# Designing a minibinder against Parkin coregulated

The target is Parkin coregulated, from Euteleostomi: MDFQVEIEKLDYHHYLPLFFDGLCEMQFPYEFFARQGIHDMLEHGGNKILPVIPQLIIPIKNALNLRNRQVICITLKVLQHLVVSADMVGEALVPYYRQILPILNIFKNKNGE

The starting minibinder is: MSVAEKLVISMDRYVGALERMFARLRAGEPPAAEDIRLGREYQSDVRRYFEEAAELRERRRRQ

A model of the two together, with the target as the first chain:
Amino acid sequence: MDFQVEIEKLDYHHYLPLFFDGLCEMQFPYEFFARQGIHDMLEHGGNKILPVIPQLIIPIKNALNLRNRQVICITLKVLQHLVVSADMVGEALVPYYRQILPILNIFKNKNGE
Amino acid sequence: MSVAEKLVISMDRYVGALERMFARLRAGEPPAAEDIRLGREYQSDVRRYFEEAAELRERRRRQ
């Protein structure tokens, strides 16, 4: 039996960015379904997650640029899950933090920004 | 049919339901009740098949 070959057939480069695109469409019920798809893929993706990170940056930036508190809150929760989903994901995101931090600072003005 | 094949099929169905719901939202319409029902069913299938694949991987690792 070759279960590793079978698992590799699920195309994370196709599906994961598609679910992340859903973050911009934050109306129930597809907000819920997009989040559940992200959750399940991050929980089970293992080493397949890290190579996809560059493809997730634009969806994340688009969601944050909507400047909507609900969308930003949910996107932050997704980022928290992404960072813990696999080894080295936090490090892979470091080059991109400058692209997303300014939006977060607008909503954290109370904290000195 | 293998667990991986079931997962791919279930994922395609799940994404299909989501895309239909997104299309109606962009048209200013509520998502169809049938697509919401199917979305829940397919989401449950996807999660189940991810968990089954994880169990098979665990058994292989222990050998």

Nothing here has been assayed, so every structure and every effect on binding is a model's prediction.

## 1. Variant D12->V + R47->Y + F50->L

The predicted binding verdict on D12->V + R47->Y + F50->L in the binder is unfavorable. Neither the starting design nor this variant docks convincingly, so no contact accounts for the decline. The starting design remains the parent sequence.

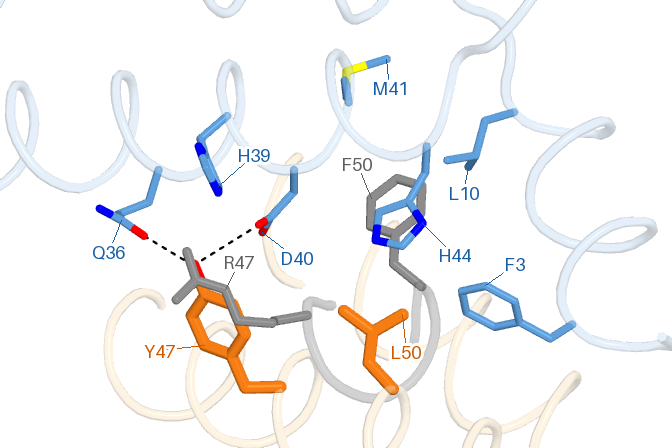
Binder substitutions R47->Y and F50->L, old side chains in gray and new in orange, with target residues including Q36, D40 and M41 in blue. Here and below, any dashes link polar atoms that lie close in one sampled model; a bond that most other predictions lack is treated as absent in the text.

## 2. Variant F50->M

Should F50->M be made, recognition of the target is expected to deteriorate. A flexible side chain replaces an aromatic ring in the binder's second helix, but the binding mode stays uncertain. The substitution is dropped.

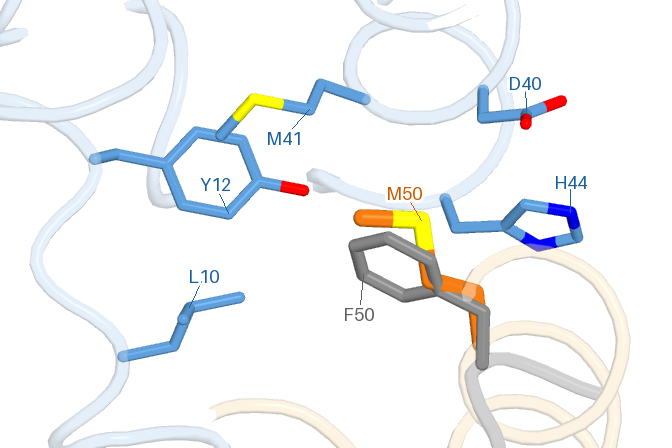
F50->M with target L10, D40, M41 and H44.

## 3. Variant Y14->W + F50->E + E51->N

The model suggests that Y14->W + F50->E + E51->N leaves affinity lower than before. A ring grows in the first helix and a negative charge moves in the second. Without a reliable complex, the decline goes unexplained, and all three are discarded.

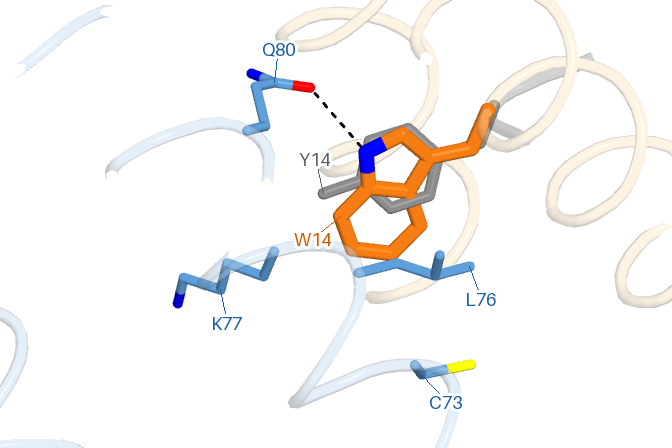
Y14->W with target C73, L76, K77 and Q80, the old binder laid onto the new pose.

## 4. Variant P31->V

For P31->V, the predicted outcome is essentially unchanged affinity. Valine allows the binder's loop more freedom than proline does, yet the docking remains unresolved. The parent sequence keeps P31.

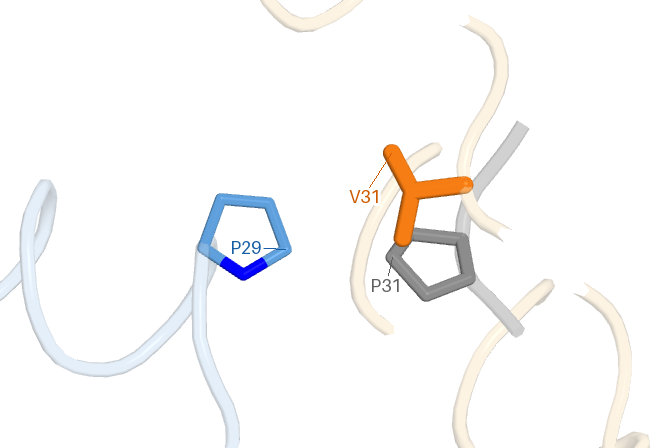
P31->V with target P29.

## 5. Variant Y14->F

The Y14->F variant is predicted to bind less tightly than the parent sequence. Only a hydroxyl group is removed, and neither form is placed well enough to show why that matters. Tyrosine stays.

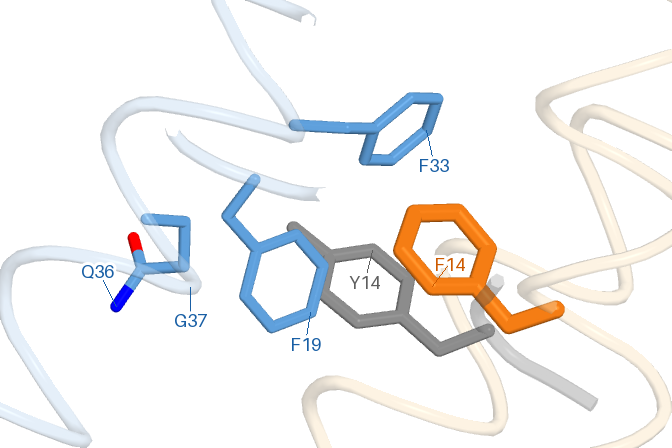
Y14->F with target F19, F33, Q36 and G37.

## 6. Variant Y14->R

With Y14->R in the binder, the computed verdict is poorer binding. Trading the ring for a long, charged side chain still gives no dependable complex to interpret, and the variant is set aside.

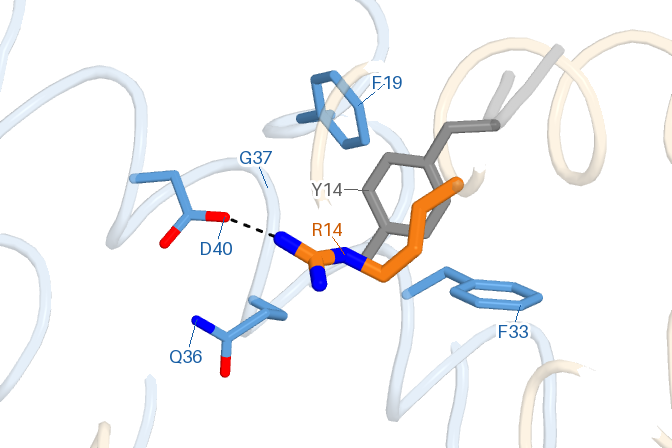
Y14->R with target F19, F33 and D40.

## 7. Variant D12->M + R60->L

Should D12->M + R60->L be made, recognition is predicted to improve. The binder now adopts a credible pose, although M12 only grazes target Y15 and L60 finds no lasting partner. Each substitution exchanges a charge for a hydrophobic group, but such sparse contacts do not explain the gain, and neither can be credited alone. The variant becomes the parent sequence.

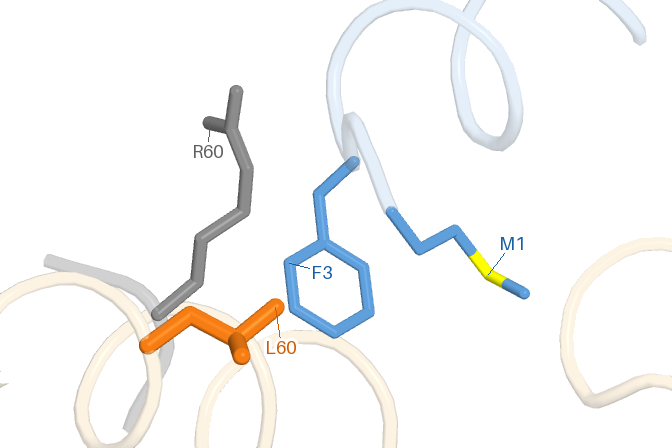
R60->L with target M1 and F3, the old binder laid onto the new pose.

## 8. Variant R40->E

The model suggests that R40->E leaves affinity far lower than before. Binder R40, in the second helix, lies against target F33, and with glutamate the docking becomes uncertain. Arginine's length and flat, positive tip probably suit the aromatic ring better than a shorter acid does. R40 stays.

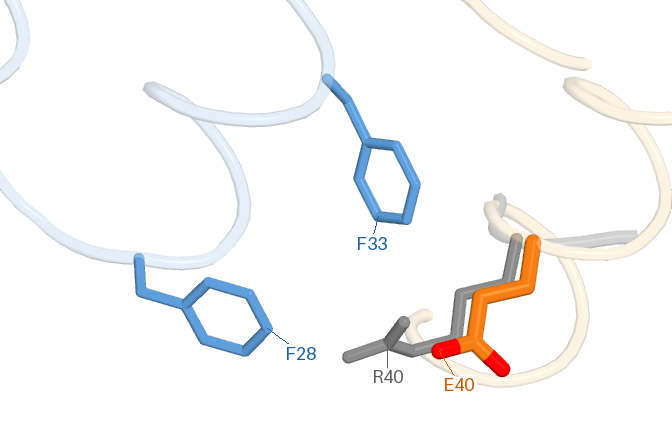
R40->E with target F28 and F33.

## 9. Variant Q43->R

The expected outcome of Q43->R is a loss of affinity. Binder Q43 rests on target Q36, whereas the arginine variant has no well-defined placement. This site may prefer a neutral amide to a longer, charged group, and glutamine is retained.

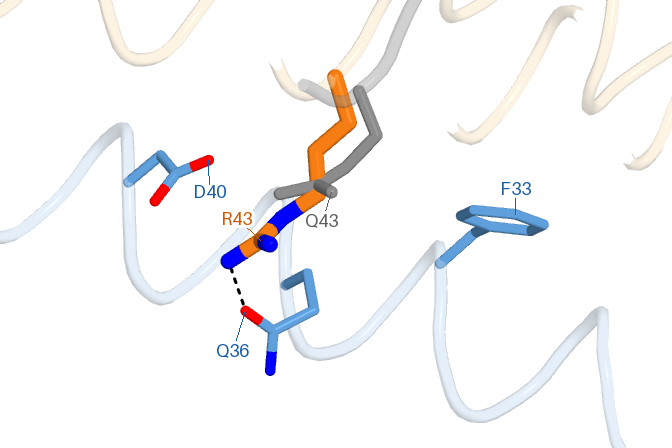
Q43->R with target F33, Q36 and D40.

## 10. Variant E19->Q

The modelled complex with the E19->Q variant is much weaker than that with the parent sequence. Binder E19, in the first helix, has no persistent contact with the target, yet neutralizing it leaves the pose in doubt. The contacts offer no explanation, and E19 stays.

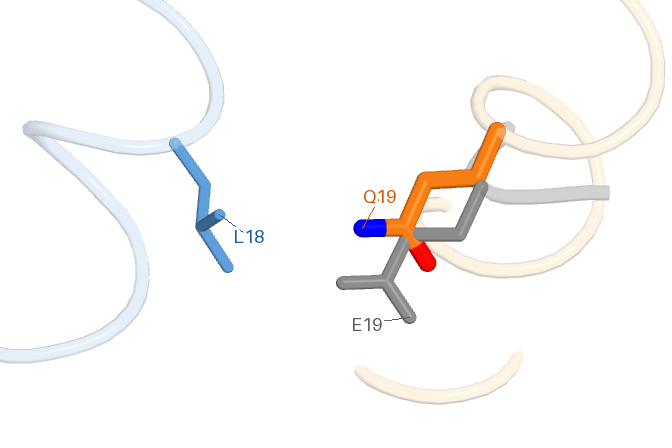
E19->Q with target L18.

## 11. Variant F22->R

The predicted verdict on F22->R is greatly improved binding. Old and new side chains both pack against target Y30. Nearby, binder L25 shifts from Y30 to target Q27, while binder M21 and P31 lose contact with target P29. Arginine may gain by offering the tyrosine ring a positive charge as well as a packing surface. This variant is the new parent sequence.

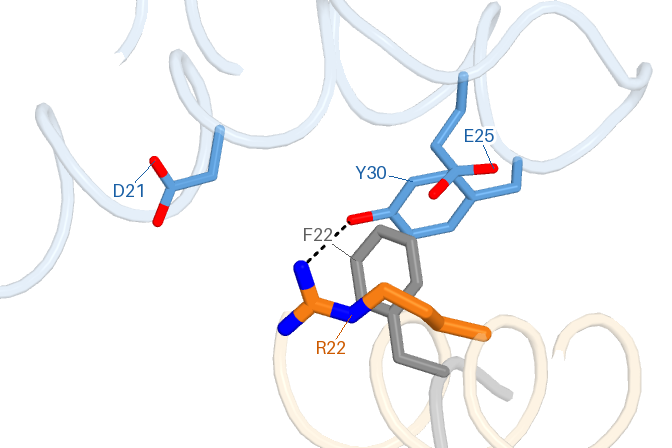
F22->R with target D21, E25 and Y30.

## 12. Variant L7->W + R40->I

Should L7->W + R40->I be made, recognition is expected to deteriorate sharply. In the parent sequence, L7 meets target L10 and R40 meets target F33, but the variant cannot be placed reliably. Tryptophan may be too bulky, or isoleucine too short and uncharged; the pair does not tell us which. Both are discarded.

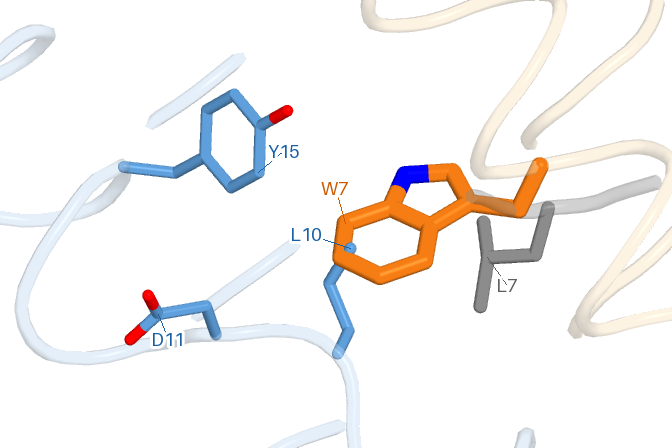
L7->W with target L10, D11 and Y15, the variant laid onto the earlier design's pose.

## 13. Variant L7->I

The model suggests that L7->I leaves affinity lower than before. Isoleucine still touches target L10, but binder F50 loses target M41 while binder P31 regains target P29. Branching closer to the backbone may change how the helices sit on the target, so leucine is kept.

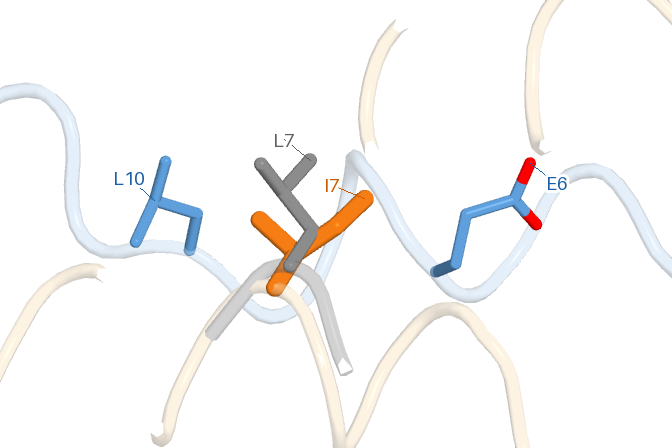
L7->I with target E6 and L10.

## 14. Variant L7->K + V8->Y

For L7->K + V8->Y, the computed outcome is a large loss of affinity. Both original residues, in the binder's first helix, pack against target L10, and replacing them leaves no trustworthy pose. A charge and a large ring plausibly suit this leucine less well than compact aliphatic groups, though their effects cannot be separated. Neither is adopted.

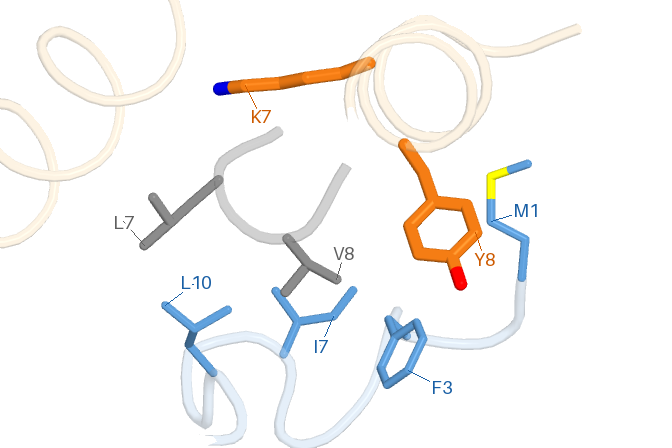
L7->K and V8->Y with target F3, I7 and L10, the variant laid onto the earlier design's pose.

## 15. Variant A53->L

The A53->L variant is predicted to bind more tightly than the parent sequence. Alanine at this second-helix position makes no stable contact, whereas leucine reaches target F3. Covering some of that hydrophobic ring is a likely source of the gain, and L53 joins the parent sequence.

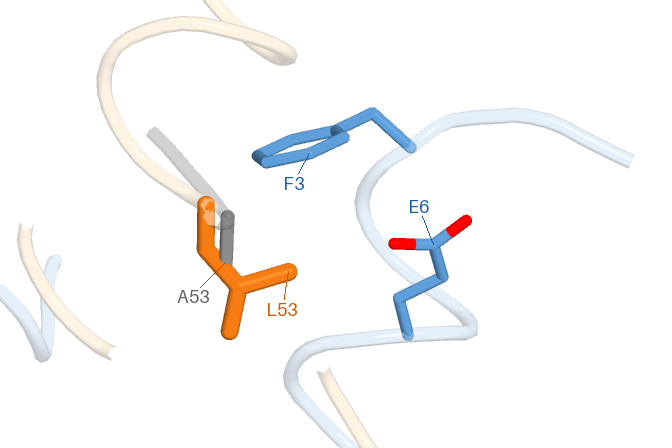
A53->L with target F3 and E6.

## 16. Variant E5->Y

With E5->Y in the binder, the modelled verdict is much poorer binding. E5, early in the first helix, forms a salt bridge with target K9. Tyrosine holds no contact in its place, and binder A4 also parts from target E6. The charge pair appears to secure this end of the helix, and E5 stays.

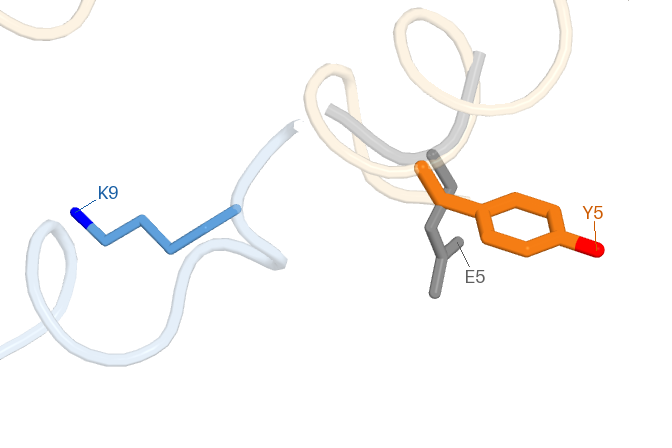
E5->Y with target K9.

## 17. Variant Y14->F + L25->R + F50->M

Should Y14->F + L25->R + F50->M be made, recognition is predicted to improve. Binder F14 keeps the packing on target F19 and F33 but loses tyrosine's hydrogen bond to the F33 backbone. Binder R25 gives up leucine's contact with target Q27, retains target Y30 and forms a salt bridge with target E25, which binder R26 releases. Binder M50 stays against target D40, M41 and H44 but leaves L10.

Elsewhere, binder M21 regains target P29 and forms a backbone hydrogen bond to target Y30. Binder I36 reaches target F28, while binder L18 loses target F19 and Y30.

The new salt bridge may help, but no variant isolates it. Y14->F and F50->M are each unfavorable alone in the starting design, so their effects may depend on the surrounding sequence. All three are carried forward.

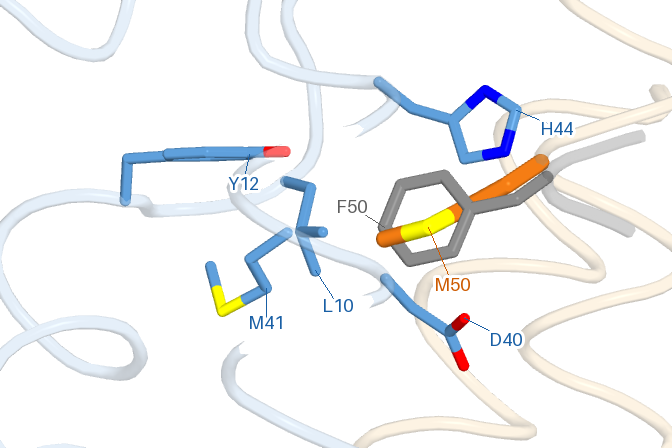
F50->M with target L10, D40, M41 and H44.

## What the target wants from a binder

The best design is variant 17, which carries D12->M + Y14->F + F22->R + L25->R + F50->M + A53->L + R60->L. It has a confidently modelled interface and is predicted to bind far better than the starting design.

Its sequence is: MSVAEKLVISMMRFVGALERMRARRRAGEPPAAEDIRLGREYQSDVRRYMEELAELRERLRRQ

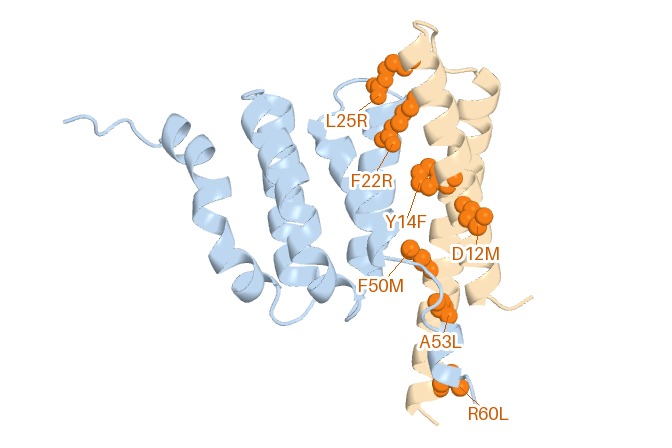
The final complex, with the target in pale blue, the binder in pale orange and side chains that differ from the start as orange spheres.

The predictions favor a hydrophobic center. Binder L7, M11, F14, V15, L18 and M21 together cover target L10, Y15, F19, P29, Y30, F33 and M41. Binder P31 and I36 add packing around target P29, and M50 lies against target M41 and H44. Leucine is preferred to alanine at binder position 53, although its contact with target F3 is not among those of the final complex.

Around this center, the predictions favor matched charges and hydrogen bonds. Binder E5 pairs with target K9, binder R25 with target E25, and binder Q43 and R47 with target Q36 and D40. Arginine also suits the aromatic surfaces, with binder R22 on target Y30 and binder R40 on target F28 and F33.

The binder changes to avoid, according to the model, are removing the acid at position 5 or 19, reversing the charge at 40 and placing arginine at 43. Position 7 is best left as leucine, since even its isomer is predicted to weaken binding.